# Swapping side chains on a nanobody against a PadR regulator

The target is a PadR family transcriptional regulator from Lachnospiraceae: MQEERDGESVNRLGFLVLSVLLANNADNRMAAMSLKEIMQTEDLDVKENTLFKKLRDYENQGYVKKGMKDGKANTFYITDDGKEFLEQNKK

The starting binder is a 117-residue nanobody: QLQLVESGGGLVQAGGSMRLSCAASGSIISSIMGWHRQAPGKQRELVAAIRSSSTHYDDSVKGRFTISRDNTKNTVYLQMNSLKVEDTAVYYCARFDRGRYGGQYYWGQGTQVTVSS

Folding the sequences together gives this model.
């Protein structure tokens, strides 16, 4: 039962997440956003764990980095590589 | 118009202590506040930041510097102990607010900290 397109769903979520970070100027350790902040800013229609896995994947690819902690919660910000990736895939 | 006014910089001997203050012209309760520094010939770098009660420090200052805030005075502080010559820089107060139009940074004009050997 492999009907859905994991690559398509992941691409849409990934573009949306990077767009949220960029639109909120979350582009450095001080301004990084937690998962809760990202989900409060935009309805991503995914579970928090799914969002976390996507952010981890993008961290491994250099599109995001961890910022300062918000209590015990990790935060993430978009890198210059992430901004370039987002720009290339809009055209 | 939000304003940030730094004070407390100056000349200090290595091993000494100094406290920087940054007074904001409005409530800082929901803001992320931080200190950056820029040494001659280097890029401005984050030194410490505070979000609610969570704090962050650059590895080069951990255990020596403490950031704190007084929300009733709309003021953030940087206590600097065991100062080293390498800490010599212009220190900038930073405020970051996130709102419906995205996030916005505000910067002070900076205060010079000079650590002599």
């Amino acid at each position: 039962m492999q009907e859905e397109r994991d690559g398509e769903s992941v691409n849409r979520l990934g573009f949306l997440v990077l767009s949220v970070l960029l639109a909120n100027n979350a582009d450095n350790r001080m301004a990084a956003m937690s998962l809760k902040e990202i989900m409060q800013t935009e309805d991503l229609d995914v579970k928090e764990n799914t969002l976390f896995k996507k952010l981890r994947d993008y961290e491994n690819q250099g599109y995001v980095k961890k910022g300062m902690k918000d209590g015990k919660a990790n935060t993430f910000y978009i890198t210059d590589d992430g901004k370039e990736f987002l720009e290339q895939n809009k055209k | 118009q939000l304003q940030l006014v730094e004070s407390g910089g100056g000349l200090v001997q290595a091993g000494g202590s100094m406290r920087l203050s940054c007074a904001a012209s409005g409530s800082i309760i929901s803001s992320i506040m931080g200190w950056h520094r820029q040494a001659p010939g280097k890029q401005r770098e984050l030194v410490a930041a505070i979000r609610s009660s969570s704090t962050h420090y650059d590895d080069s200052v951990k255990g020596r510097f403490t950031i704190s805030r007084d929300n009733t005075k709309n003021t953030v502080y940087l206590q600097m102990n065991s100062l080293k010559v390498e800490d010599t820089a212009v220190y900038y107060c930073a405020r970051f607010d996130r709102g419906r139009y995205g996030g916005q940074y505000y910067w002070g004009q900076g205060t010079q900290v000079t650590v002599s050997s």

The site on the target combines helix residues A23, N24, R29, M30, A31 and E37 with loop residues N25, N28, A32, M33 and M68 through G71. Numbering runs sequentially along each chain, without an antibody scheme. Every structure and binding outcome here is computed, and none is measured in an experiment.

Each round makes its swaps in the nanobody, mostly in the binding loops CDR1, CDR2 and CDR3, and is compared with the parent, the best design so far.

Round 1. Do I32→V and R98→T make a better binder? Prediction: no, it is about the same, so the parent stays. Valine rests against target M30 as isoleucine does. R98 lies against target N24 and M33 and hydrogen-bonds to the A31 backbone. Threonine trades all that for a hydrogen bond to target E37, which may offset the loss.

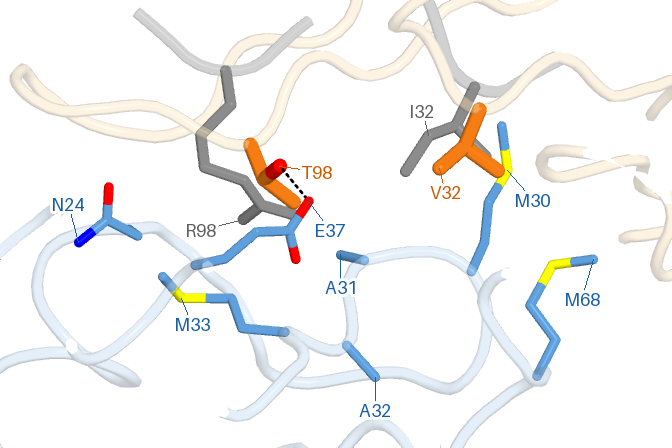
R98→T and I32→V near target N24, M30, M33 and E37, with old side chains grey, new ones orange and target residues blue. In every panel, a dashed line is a polar contact in that particular model; the text counts only contacts that most of the models share.

Round 2. Do A49→F and R98→N improve the fit? Prediction: no, binding worsens. The parent's A49 sits against target M68, and R98 reaches target N24, A31 and M33. The variant cannot be placed reliably. Phenylalanine may crowd M68, but either swap could be responsible.

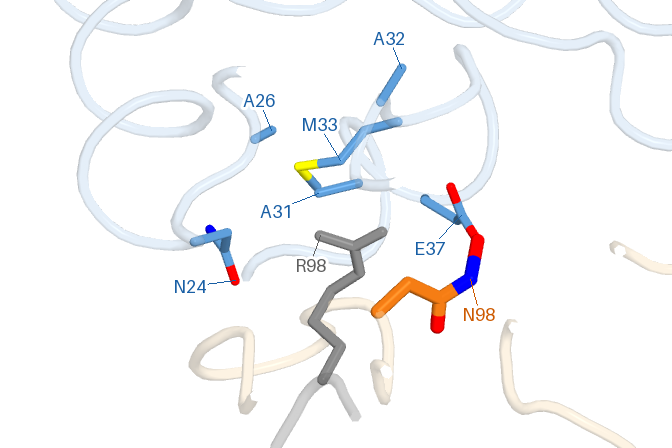
R98→N beside target N24, A31, M33 and E37.

Round 3. Do F96→Y and G103→P favour or disfavour binding? Prediction: they strongly disfavour it. F96 lies against target N25 and A31, and the G103 backbone hydrogen-bonds to N25. No dependable complex emerges afterwards. Proline restricts the backbone and lacks an amide hydrogen, so it may distort CDR3.

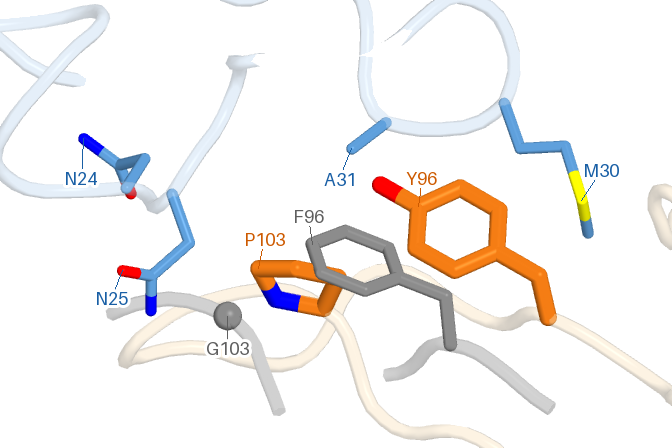
F96→Y and G103→P beside target N24, N25, M30 and A31.

Round 4. Are G102→L and G103→L beneficial for engaging the target? Prediction: no, they are detrimental. G102 grazes target A23 and N24, while G103 bonds to target N25. The variant's placement is uncertain, but this stretch may lack room for two leucines or need glycine's flexibility.

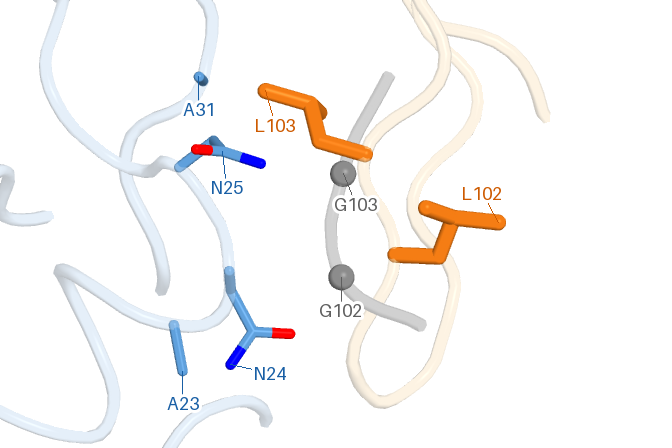
G102→L and G103→L near target A23, N24 and N25.

Round 5. Do I32→Y and R51→L make a better binder? Prediction: no, a worse one. I32 touches target M30, while R51 forms salt bridges with target E37 and D70 and bonds to the A32 backbone. The new contacts are uncertain, but leucine cannot pair with those acids, a plausible cost.

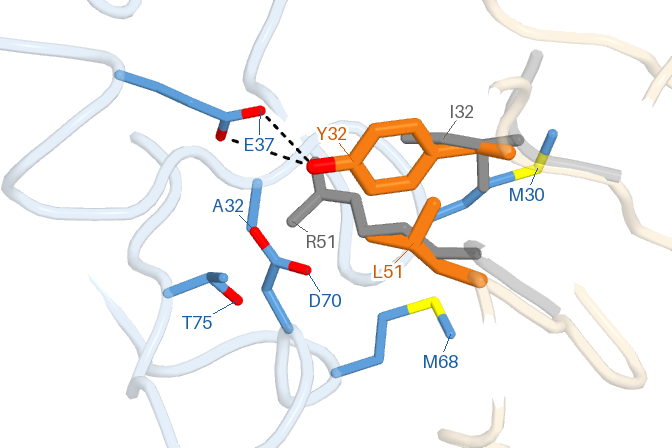
I32→Y and R51→L near target M30, E37, M68 and D70.

Round 6. Do S30→N, H56→Y and Y105→W improve complementarity? Prediction: yes, binding improves, and all three carry forward. Y56 keeps histidine's contact with target M68 and lies against target R29 instead of hydrogen-bonding to it. W105 likewise trades a hydrogen bond to target N28 for packing against N28 and M30. Binder A49 also reaches target M30, while binder position 30 has no lasting contact either way. Broader packing may explain the gain, though no swap is tested alone.

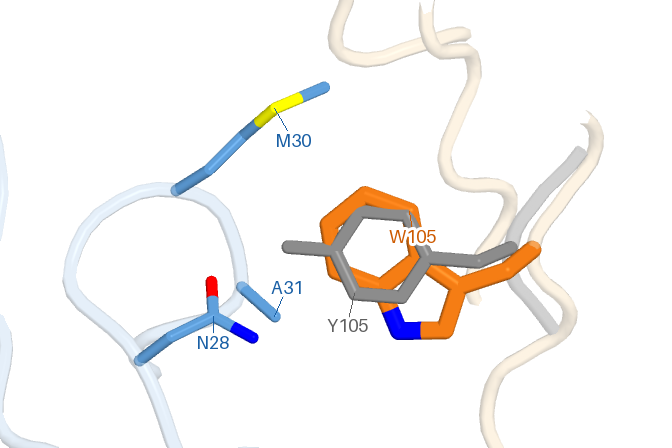
Y105→W beside target N28, M30 and A31.

Round 7. Do S53→T and Q104→K help or hinder binding? Prediction: they hinder it greatly. Neither position holds a steady contact in the parent, and the variant has no trustworthy placement, so the contacts do not explain this result.

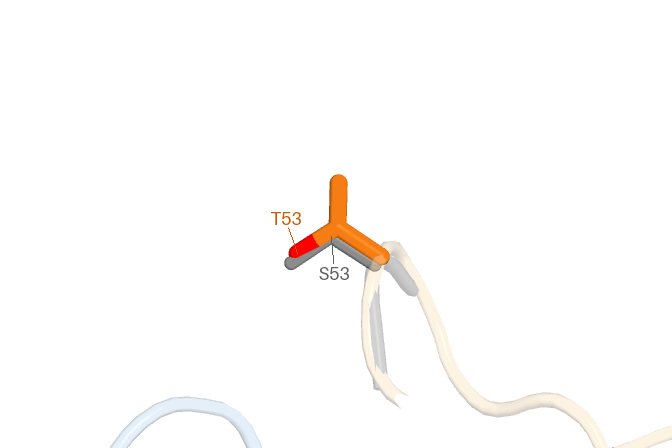
S53→T laid onto the parent's pose, with no target residue near enough to draw.

Round 8. Are G34→L and R51→Y beneficial? Prediction: no, they are highly detrimental. G34 only brushes target M30, and R51 pairs with target E37 and D70. No convincing complex is modelled. Leucine may overfill a tight space, while tyrosine removes a well-placed positive charge.

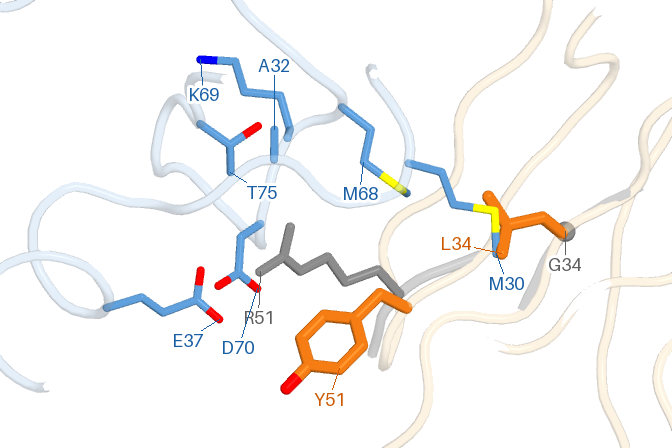
G34→L and R51→Y laid onto the parent's pose, near target M30, E37 and D70.

Round 9. Do G34→S and R98→H make a better binder? Prediction: no, a far worse one. In this parent, R98 bonds to the backbone of target A31 and A32, touches M33 and forms a salt bridge with E37. The variant docks unreliably. Shorter, mostly neutral histidine may miss those partners, and serine may fit poorly beside target M30.

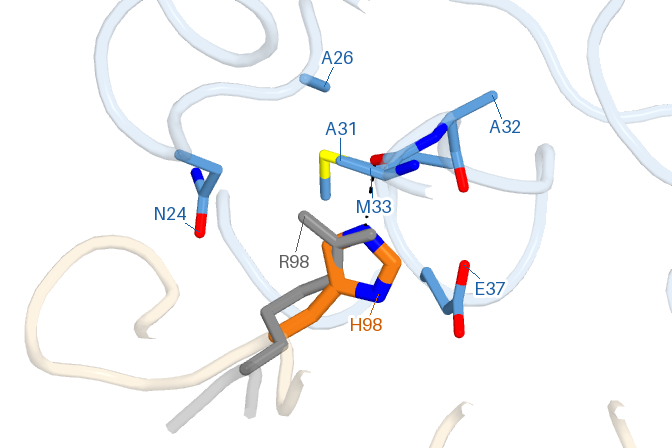
R98→H near target A31, A32, M33 and E37.

Round 10. Do I32→V, S53→T and F96→Y improve the fit? Prediction: no, binding worsens. V32 still touches target M30, and T53, like serine, finds no steady partner. Y96 keeps target A31 and exchanges contact with N25 for a hydrogen bond to the N24 backbone. Binder R51, however, loses its salt bridge to target D70, which may outweigh that bond.

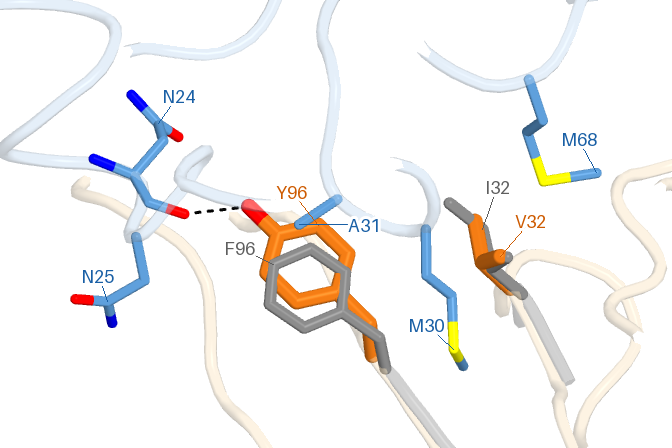
F96→Y and I32→V near target N24, N25, M30 and A31.

Round 11. Do F96→Y and W105→M favour or disfavour binding? Prediction: they favour it, and both join the parent. Y96 again bonds to the target's N24 backbone. M105 only skims target N28, M30 and A31, but the binder's framework gains contacts: H36 with target M30, and L46 with target R29 and M68. R51 lets go of target A32 and M68 yet keeps its salt bridges. The slimmer methionine may let the framework settle closer.

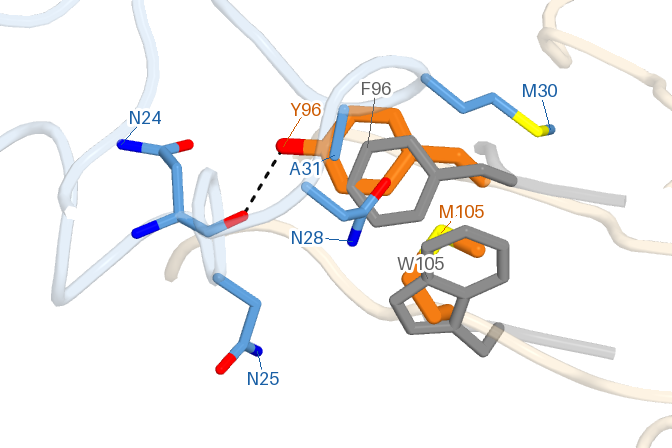
F96→Y and W105→M near target N24, N28, M30 and A31.

Round 12. Are I32→D and S54→R beneficial? Prediction: no, they are detrimental. R54 turns a faint contact with target D70 into a salt bridge, but D32 nearly loses target M30, and binder R98 shifts off target N24 and M33. Putting a charge beside the hydrophobic M30 may cost more than the bridge returns.

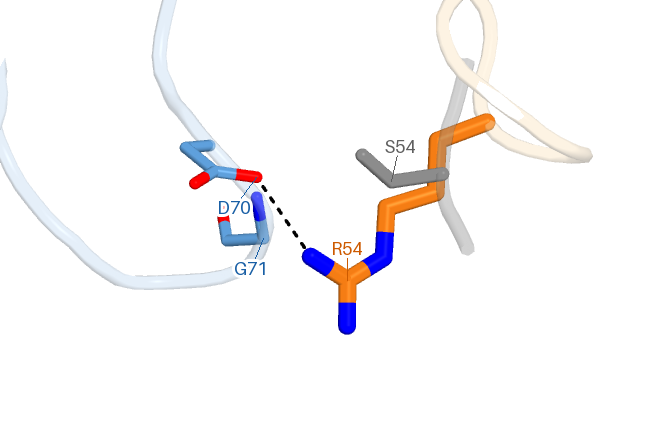
S54→R beside target D70 and G71.

Round 13. Do R51→E, Y96→W and Y101→F make a better binder? Prediction: no, a much worse one. The nanobody shifts on the target, and E51 loses the salt bridges to target E37 and D70, which probably repel it. W96 meets target M30 and A31 but gives up the N24 bond. Position 101 touches only lightly before and after.

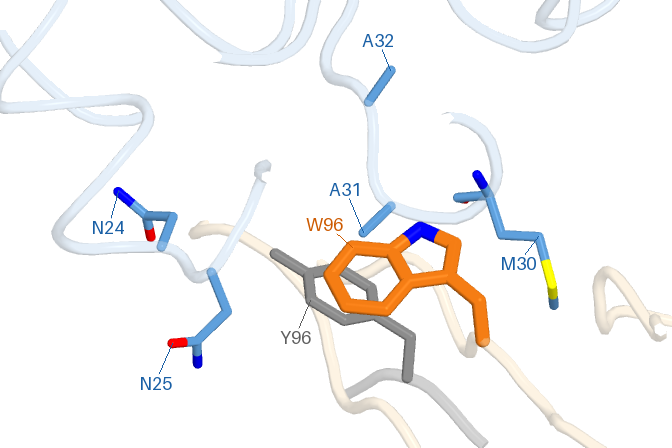
Y96→W near target N24, M30 and A31.

Round 14. Do G102→A and Q104→I improve complementarity? Prediction: no, binding worsens. A102 grazes target A23 and N24 as glycine does, and I104 loses a faint touch on target N25. Such small contact changes leave the drop unexplained.

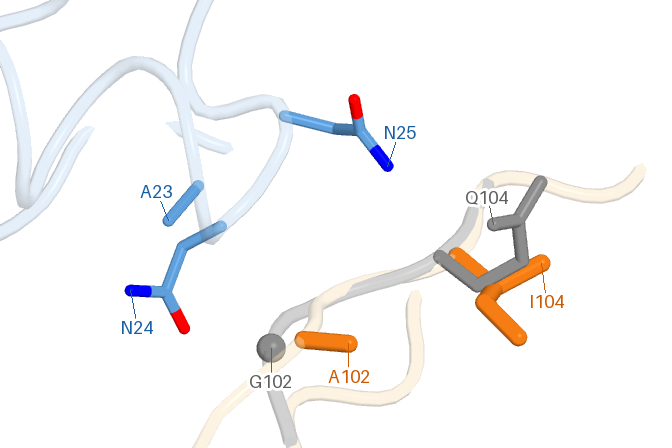
G102→A and Q104→I near target A23, N24 and N25.

Round 15. Do A49→P and G102→R help or hinder binding? Prediction: they hinder it severely. P49 still meets target M68, and R102 merely brushes target N25. Elsewhere, binder H36 loses target M30, Y56 its hydrogen bond to target R29, and R98 its contact with target N24. Altered backbone geometry may be spreading through the interface.

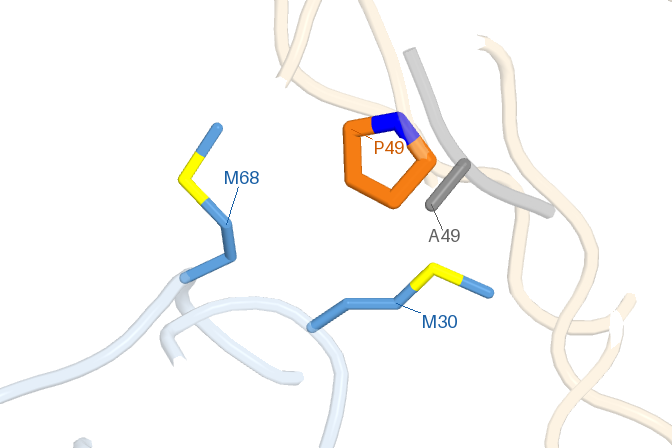
A49→P beside target M30 and M68.

Round 16. Are I32→V and S53→T beneficial on this parent? Prediction: yes, they are, and both are kept. V32 stays on target M30. Where serine has no steady partner, T53 hydrogen-bonds to target D70 and the G71 backbone. Binder S54 gains a bond to the target's K69 backbone and M105 settles on target M30, though L46 leaves target M68 and Y56 loses its bond to target R29. A firmer hold on the target loop probably helps. This design differs from the round 10 variant only by W105→M, so the predictions prefer methionine in this setting.

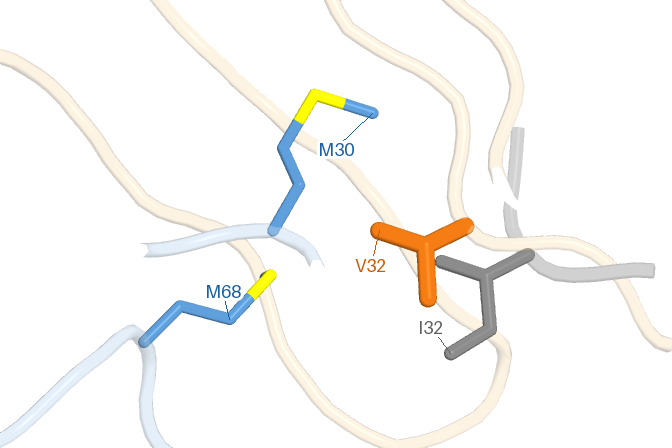
I32→V beside target M30 and M68.

Round 17. Do R51→M, T53→Y and R98→T make a better binder? Prediction: no, a far worse one. In the parent, both arginines pair with target E37, while R51 and T53 hold target D70. The variant finds no reliable position, plausibly because neither acid keeps a charged partner.

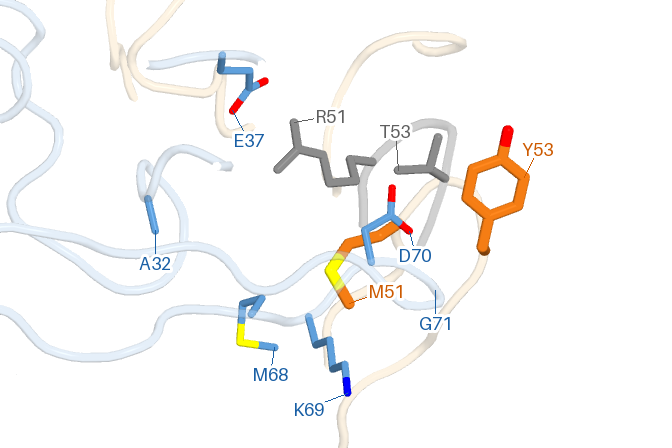
R51→M and T53→Y near target E37, D70 and G71.

Round 18. Do R51→H and S54→I improve the fit? Prediction: no, binding worsens sharply. H51 makes no salt bridges and only skims target M68 and D70. I54 drops the bond to target K69, and binder T53 loses hydrogen bonds to target D70 and G71. The polar network appears to unravel together.

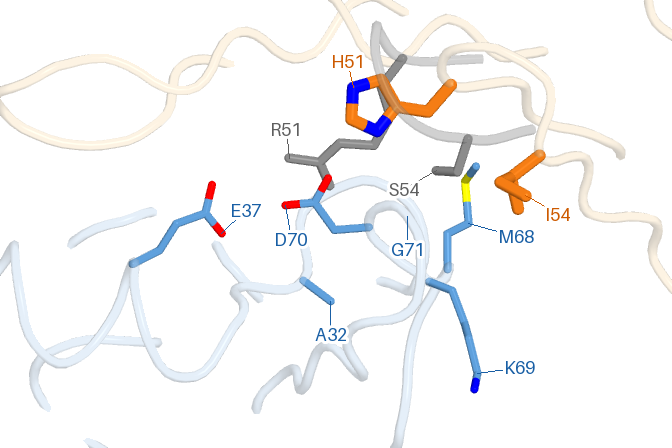
R51→H and S54→I near target E37, K69, D70 and G71.

Round 19. Do the binder swaps M33→L and S54→R favour or disfavour binding? Prediction: they disfavour it. Position 33 hardly meets target M30 either way. R54 bonds to the target backbone at G71 instead of K69, while T53 loses bonds to target D70 and G71 and H36 leaves target M30. Arginine may be displacing its neighbour.

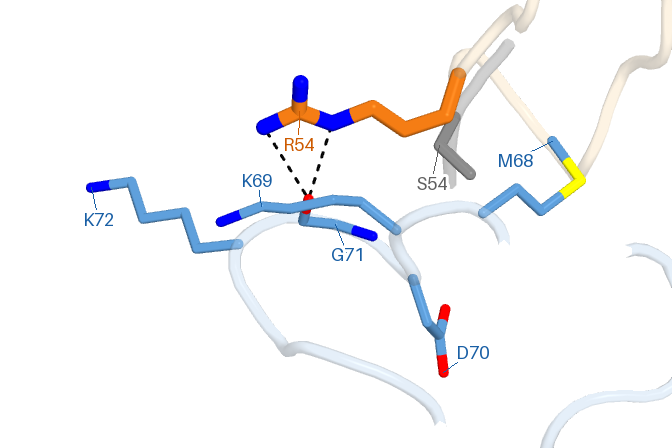
S54→R beside target K69, D70 and G71.

The best design comes from round 16 and carries S30→N, I32→V, S53→T, H56→Y, F96→Y and Y105→M. It is predicted to bind far better than the start, with moderate confidence in its modelled interface.

Its sequence is: QLQLVESGGGLVQAGGSMRLSCAASGSIINSVMGWHRQAPGKQRELVAAIRSTSTYYDDSVKGRFTISRDNTKNTVYLQMNSLKVEDTAVYYCARYDRGRYGGQMYWGQGTQVTVSS

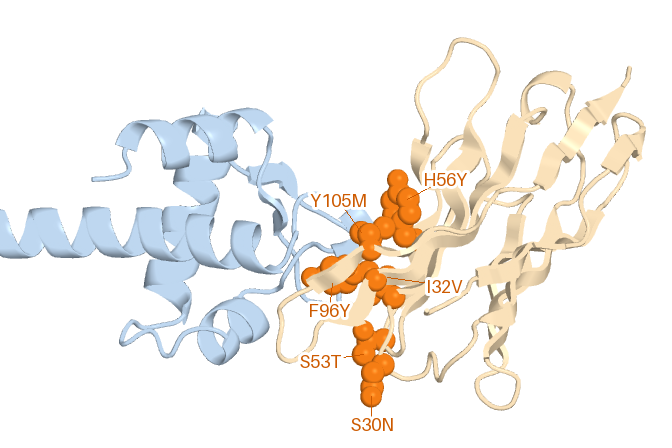
The final complex, with the target pale blue, the binder pale orange and side chains that differ from the start as orange spheres.

So what does this target want? The predictions favour a largely hydrophobic, uncharged surface around its M30 and M68. Binder V32, H36, L46, A94 and M105 surround the first, and A49 and Y56 meet the second. They also favour positive charge facing target E37 and D70. Every variant that replaces R51 fares worse, although each carries other swaps. R98 also pairs with target E37 but looks more negotiable, since threonine is tolerated in round 1.

Hydrogen bonds complete the modelled interface. Small hydroxyl-bearing T53 and S54 hold the target's K69 to G71 loop, while Y96 and the G103 backbone hold target N24 and N25. The predictions argue for keeping glycine at binder positions 34, 102 and 103, alanine at 49 and glutamine at 104, and against charge or bulk at 32 and large residues at 54. Context matters too: V32, T53 and Y96 together are favoured alongside M105, but not alongside W105.